Q: The target is an acetyltransferase (GNAT) family protein from Mucilaginibacter.

Target sequence: MIQTRPAGEGDIPAMIPLIYDLGYPAPADEIKVRLENILRLKEFRTLLAVTDDGQIVGMIGMTENYGYEHNAKYIRVLALVTGKDFRNMGVGKVLMMEAEKWATEIDAYMIVLTSGMRDERKTAHAFYQHIGYELKSYGFVKRLK

Starting minibinder: MKELLLQMAENAKTSEEQEAVASIWYALKRATDDAADQPGLSKETEAEIDEMYDFLEELSDKMRDVWTR

Predicted structure:
């Protein structure tokens, strides 16, 4: 059984390996600082997926935002990851359902995310479309550093 | 080359050494993405590019396992 709860700073050691599984390897102390900064910011909401025995098996990171096109807020999902040892347990769906629950609570008009074009991201595209998300646009990136 | 990179990840003790390994990983990832985006690749070349993605995952797993102990 998978339940969700907000992440706290005490969860950071267990969250660090998930950043590698998300595809962003880096020195662990650098990831720790990044997670500390994120958890302190009010516009960020980070939820953990947890088994009955307390094992952290996934996370979702998101922000609430205004845009210039609508008076209501929208939610942007910035990170969705299932630990590599816990795949195929429905963790991603549980986490996205919580994002949709929060969207309803704040009267958001949409949830948006960006998914990469790489082959490993094609499975993610099918997942999002299966749960009702539409592919709408391209994202453009200019690296500054 | 692959064995060297895995050994470098195993041996990296300081944040600076770990950053060096991670920097190589990101450079390889970017180059592999660029290669994968070329039009008209043969099936053999696509399979070789997939092997590079497999190695990138293997190297990331090594970094995770060693650096987060």
């Amino acid at each position: 059984m998978i339940q969700t709860r907000p992440a706290g700073e005490g969860d950071i050691p267990a969250m660090i390996p998930l950043i590698y599984d998300l595809g962003y390897p880096a020195p662990a102390d650098e990831i720790k600082v990044r997670l500390e900064n994120i958890l302190r910011l009010k516009e960020f909401r980070t939820l953990l997926a947890v088994t009955d025995d307390g094992q952290i098996v996934g996370m979702i990171g998101m922000t609430e935002n205004y845009g210039y096109e609508h008076n209501a807020k929208y939610i942007r999902v910035l990170a969705l990851v299932t630990g590599k040892d816990f795949r195929n347990m429905g963790v991603g769906k549980v986490l996205m359902m919580e994002a949709e629950k929060w969207a309803t609570e704040i009267d958001a008009y949409m949830i948006v995310l960006t998914s990469g074009m790489r082959d490993e991201r094609k499975t993610a595209h099918a997942f999002y479309q299966h749960i009702g998300y539409e592919l709408k646009s391209y994202g453009f990136v200019k690296r500054l550093k | 080359m692959k064995e060297l990179l895995l050994q470098m990840a195993e041996n990296a003790k300081t944040s600076e050494e770990q950053e060096a390994v991670a920097s190589i990983w990101y450079a390889l990832k970017r180059a592999t993405d660029d290669a994968a985006d070329q039009p008209g690749l043969s099936k053999e070349t696509e399979a070789e590019i997939d092997e590079m993605y497999d190695f990138l995952e293997e190297l990331s797993d090594k970094m995770r396992d060693v650096w987060t102990r």

A: Every structure and binding outcome here is a prediction, with no experimental measurement behind it.

Q: The first round is E19R, in the binder's second helix. Should it be considered a downgrade from the starting design?

A: No, it is a predicted upgrade. Binder E19 sits close to target E30, pairing like charges. Arginine forms a salt bridge with E30 instead and packs against target P27. Exchanging repulsion for attraction is the likely benefit, and this variant becomes the incumbent.

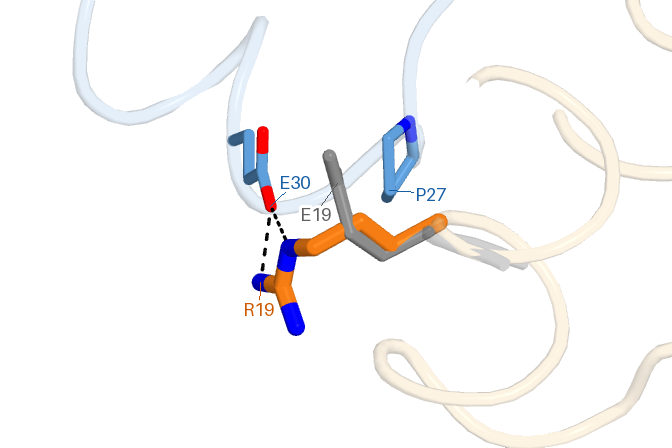
E19R beside target P27 and E30, with the old side chain gray, the new one orange and target residues blue. Here and below, any dashes link polar atoms that lie close in one sampled model; the text counts only contacts that most of the models share.

Q: Is S60M, in the third helix, expected to bind less well than the incumbent?

A: No, better binding is predicted. Serine only grazes target Y20 and P25, whereas methionine rests against both and against G23. Its long, nonpolar side chain seems to fill space that serine leaves open. Binder A22 also gains contact with target P25, and S60M joins the incumbent.

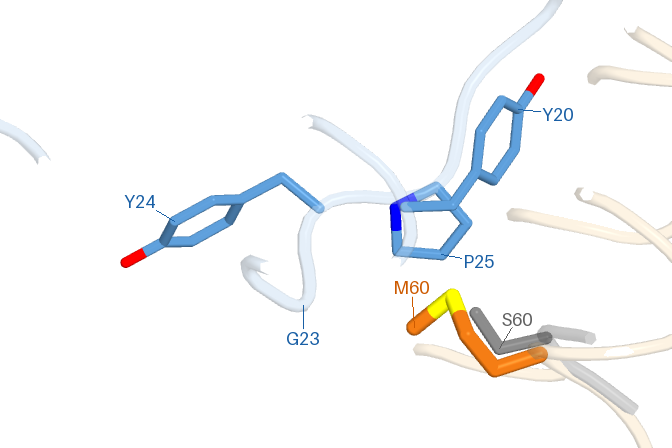
S60M with target Y20, G23, Y24 and P25.

Q: Does Q18V, in the second helix, leave affinity intact?

A: No, predicted affinity drops sharply. In the incumbent, Q18 lies against target P27 and hydrogen-bonds to the backbone of target A28. Valine keeps the P27 contact but has no polar group for the bond, which probably explains much of the loss. Binder W67 also loses touch with target A26. Glutamine stays.

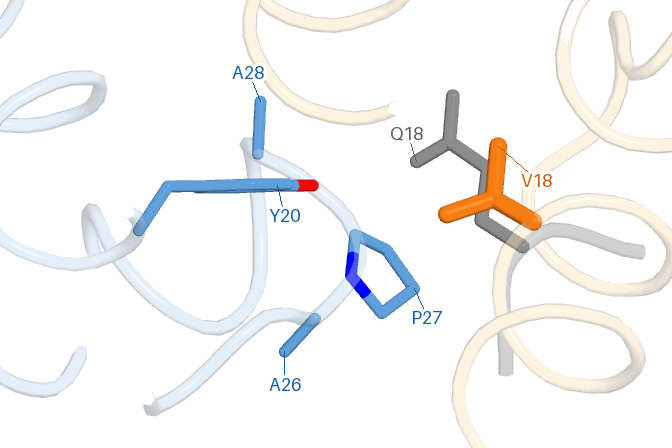
Q18V with target Y20, A26, P27 and A28.

Q: After R30E, in the same helix, does the binder attach better?

A: No, it is predicted to attach about as before. Binder R30 starts out near the like-charged target R143, but has no stable contact in the incumbent. Glutamate finds none either, so the charge reversal apparently has little to act on. It is not kept.

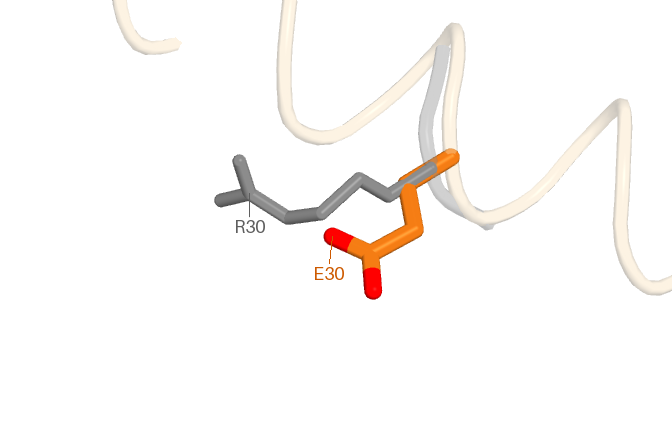
R30E, with no target residue near enough to draw.

Q: Is binding better after V66E, in the third helix, or not?

A: Not better; it is unchanged in the prediction. Neither valine nor glutamate engages the target consistently, which may be why adding a charge here matters so little. The incumbent stands.

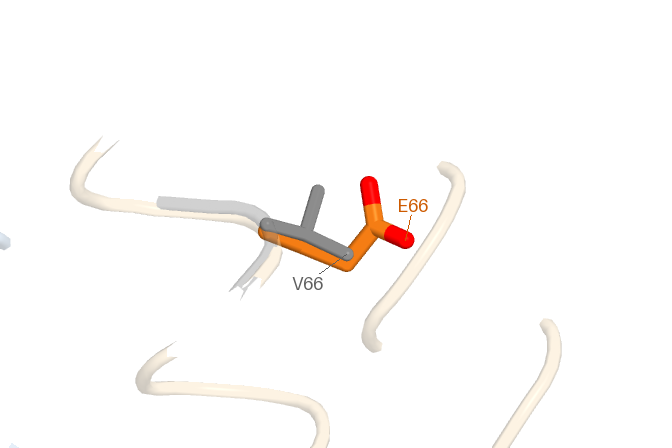
V66E, with no target residue close enough to show.

Q: How does D33N, in the second helix, affect recognition of the target?

A: Predicted recognition looks essentially the same. Aspartate packs against target R118 and forms a salt bridge with it. Asparagine keeps the packing and hydrogen-bonds to R118, including a bond involving backbone. Those bonds plausibly make up for the missing charge, but the incumbent retains D33.

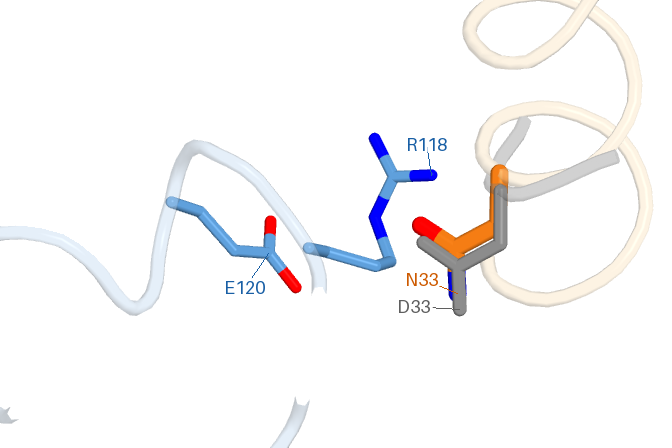
D33N with target R118 and E120.

Q: Is R19H a downgrade from the incumbent?

A: Yes, a predicted downgrade. Histidine still touches target P27, but its link to target E30 is a hydrogen bond rather than a salt bridge. Nearby, binder S15 and Q18 lose their hydrogen bonds to target D29 and A28, and a new salt bridge from binder E57 to target R87 evidently fails to compensate. Arginine stays, its reach and positive charge seeming to suit E30 better than histidine or glutamate.

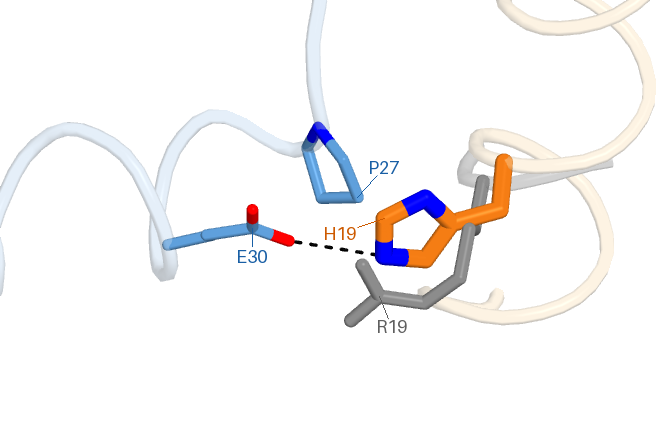
R19H with target P27 and E30.

Q: Would Q18F be expected to bind less well than the incumbent?

A: Yes, much weaker binding is predicted. This variant has no reliably modelled pose, so its contacts cannot be described. Phenylalanine, like valine, cannot supply glutamine's hydrogen bond to target A28, though that explanation rests on chemistry alone. The mutation is dropped.

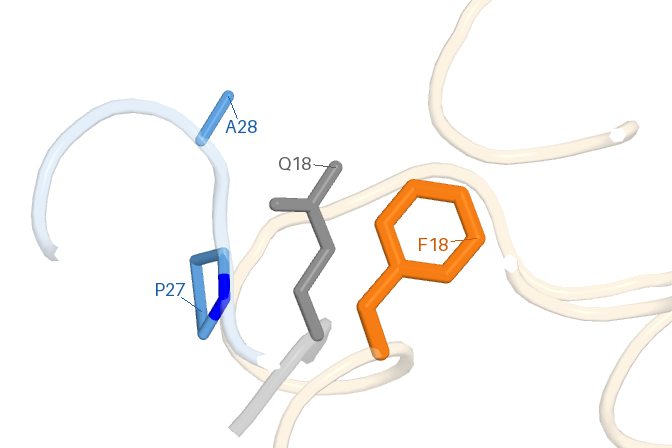
Q18F with target P27 and A28.

Q: Does affinity stay intact with R64S, in the third helix?

A: No, computed affinity falls steeply. Arginine lies across target P17, Y20 and D21 and makes a salt bridge with D21. Serine, short and uncharged, touches only Y20. The bond from binder Q18 to target A28 also disappears, suggesting that the disturbance spreads to the neighbouring helix. R64 remains.

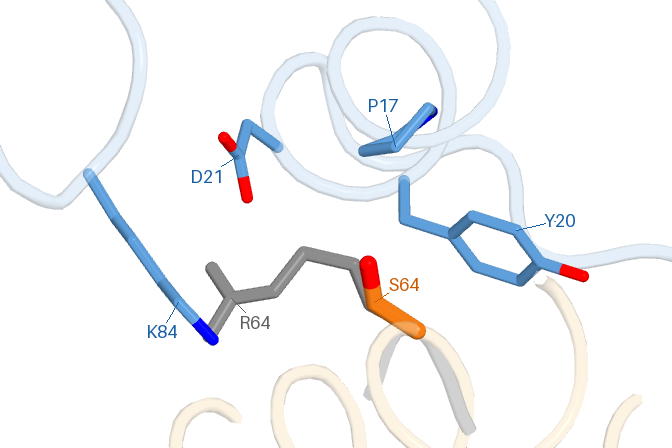
R64S with target P17, Y20, D21 and K84.

Q: Does the binder attach better after A20E, in its second helix?

A: Yes, it is predicted to attach better. Neither alanine nor glutamate has a lasting target contact, and the only contact change is that binder Y53 stops touching target E120. The contacts do not explain the gain. A20E enters the incumbent alongside E19R and S60M.

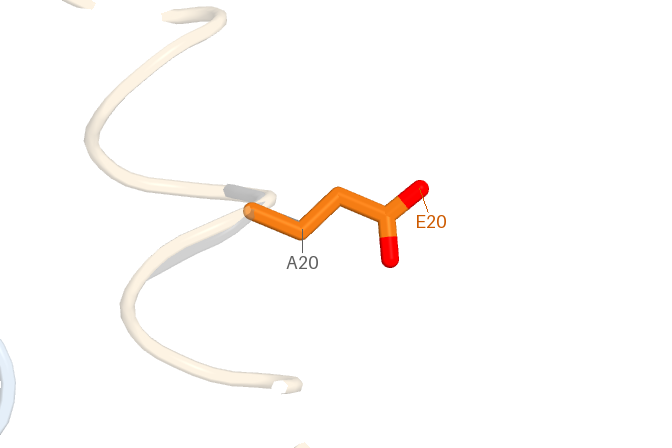
A20E, with no target residue within drawing range.

Q: Is binding better with D37S, further along that helix?

A: Not better; predicted binding is about the same. Aspartate forms a salt bridge with target R118, which serine merely brushes. Meanwhile, binder K29 gains a salt bridge with target E120. That may offset the loss, or the original bridge may contribute little. The incumbent keeps D37.

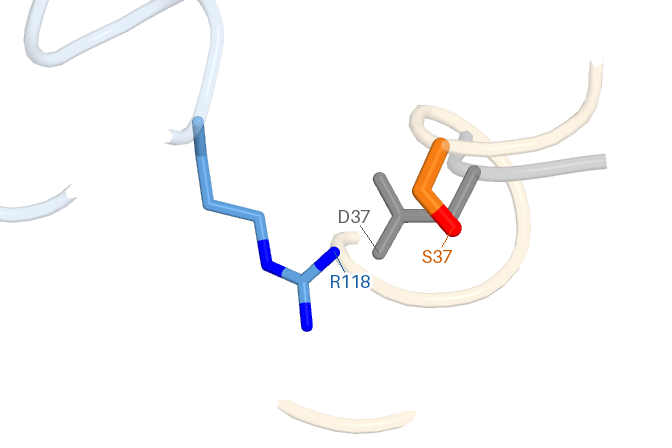
D37S with target R118.

Q: What does T68D, near the end of the third helix, do to recognition?

A: Recognition is predicted to suffer. Threonine nestles against target I16, P17 and Y20, while aspartate retains only I16. This largely nonpolar patch probably suits threonine's methyl group better than a carboxylate that prefers water. T68 stays.

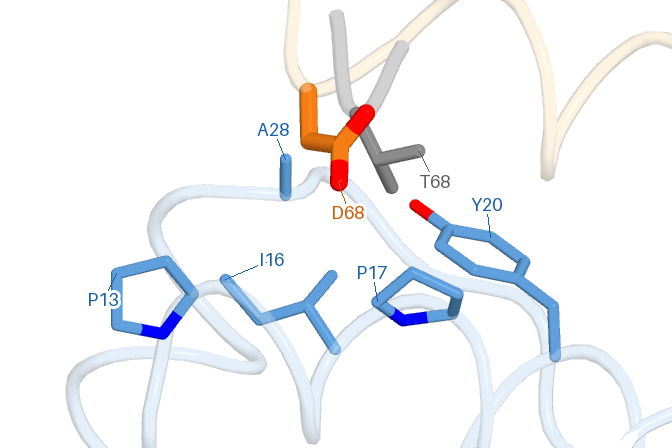
T68D with target P13, I16, P17, Y20 and A28.

Q: Should Y26W, in the binder's second helix, count as a downgrade?

A: No, it is modelled as essentially a lateral move. Both residues pack against target Y24 and P25 and hydrogen-bond to the P25 backbone, so either aromatic donor seems to serve. Elsewhere, binder E57 gains packing with target K84, while binder S15 and A22 lose it with target P27 and P25, respectively. Tyrosine is retained.

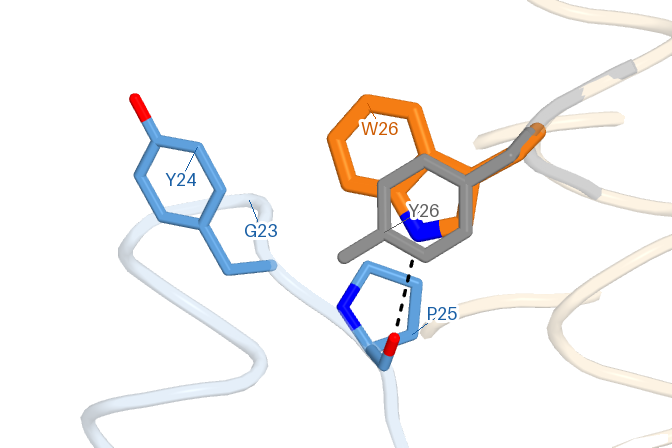
Y26W with target G23, Y24 and P25.

Q: Is Q18F expected to bind less well than the incumbent, now that both carry A20E?

A: Yes, far weaker binding is predicted again. This time there is a pose to inspect: phenylalanine rests on target P27 but makes no hydrogen bond to the A28 backbone. As with valine, packing alone appears unable to replace glutamine's polar contact. The incumbent is unchanged.

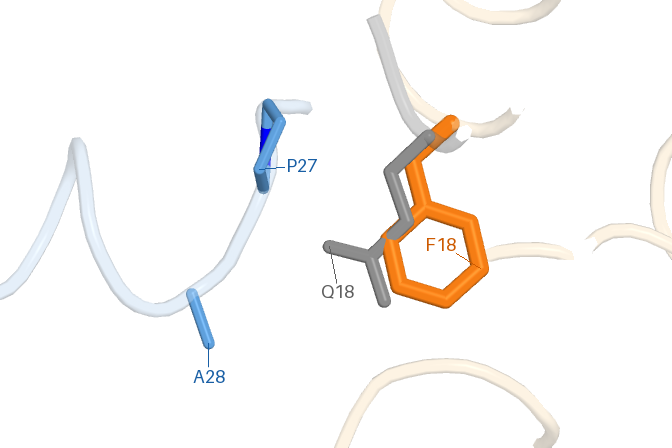
Q18F in the A20E background, with target P27 and A28.

Q: Does M63L, in the third helix, leave affinity intact?

A: No, predicted affinity drops by a large margin. Leucine touches target Y20 and P25 just as methionine does, so those contacts alone do not account for it. However, binder Q18 loses its bond to target A28. Perhaps the branched leucine fits differently from flexible methionine and shifts the binder. M63 stays.

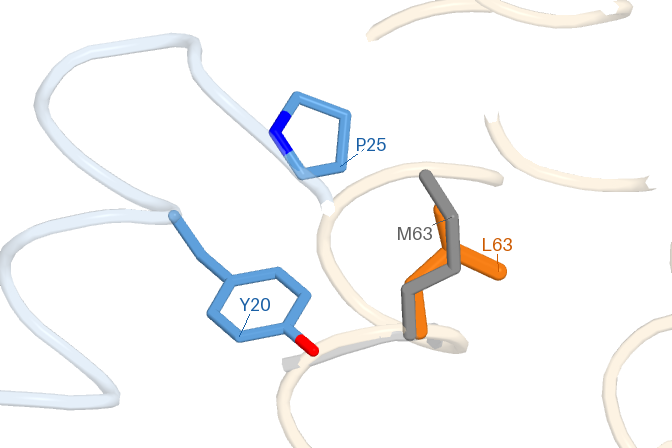
M63L with target Y20 and P25.

Q: After R64M, does the binder attach better than before?

A: No, it is predicted to attach much less well. Methionine preserves arginine's packing against target P17 and Y20, but gives up the contact with K84 and the salt bridge with D21. The bond from binder Q18 to target A28 is lost too. Taken with R64S, this suggests that the position needs a positive charge as well as length. Arginine is kept.

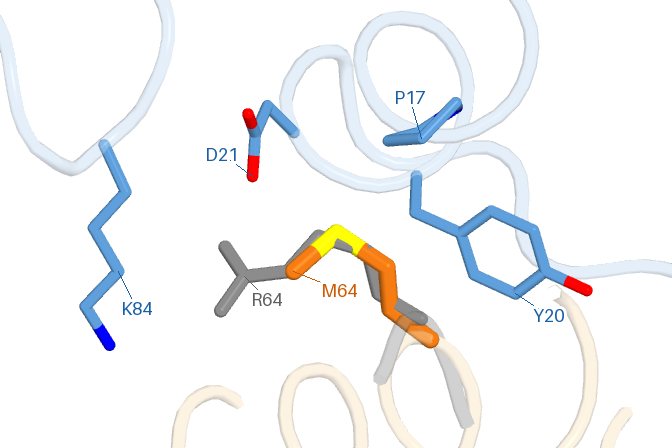
R64M with target P17, Y20, D21 and K84.

Q: Which design comes out best overall?

A: The incumbent with E19R, S60M and A20E, which is predicted to bind far better than the starting design and has a confidently modelled interface.

Final sequence: MKELLLQMAENAKTSEEQREVASIWYALKRATDDAADQPGLSKETEAEIDEMYDFLEELMDKMRDVWTR

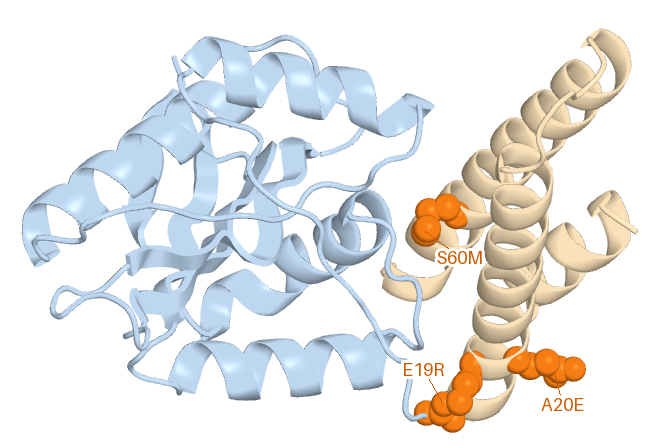
The final complex, with the target pale blue, the binder pale orange and side chains that differ from the start shown as orange spheres.

Q: What does this target want from a binder?

A: The predictions favor close packing around target Y20 and the loop from G23 to P27, flanked by well-placed polar contacts. On the binder's third helix, that means flexible, nonpolar methionines at 60 and 63, threonine at 68, and arginine at 64 to reach target D21. On the second helix, it means glutamine at 18 for the backbone of target A28, arginine at 19 for target E30, and an aromatic hydrogen-bond donor at 26 for target P25.

Binder W25 and W67 add packing, and E57 and D61 pair with target K84, though no mutation tests them. Binder positions 30, 33, 37 and 66 tolerate the substitutions tried, and glutamate at 20 is favored for reasons the contacts do not reveal.

The predictions argue against valine or phenylalanine at binder position 18, glutamate or histidine at 19, uncharged replacements at 64 and aspartate at 68. They also warn against assuming that a similar side chain is safe, since even leucine for methionine at 63 carries a large predicted cost.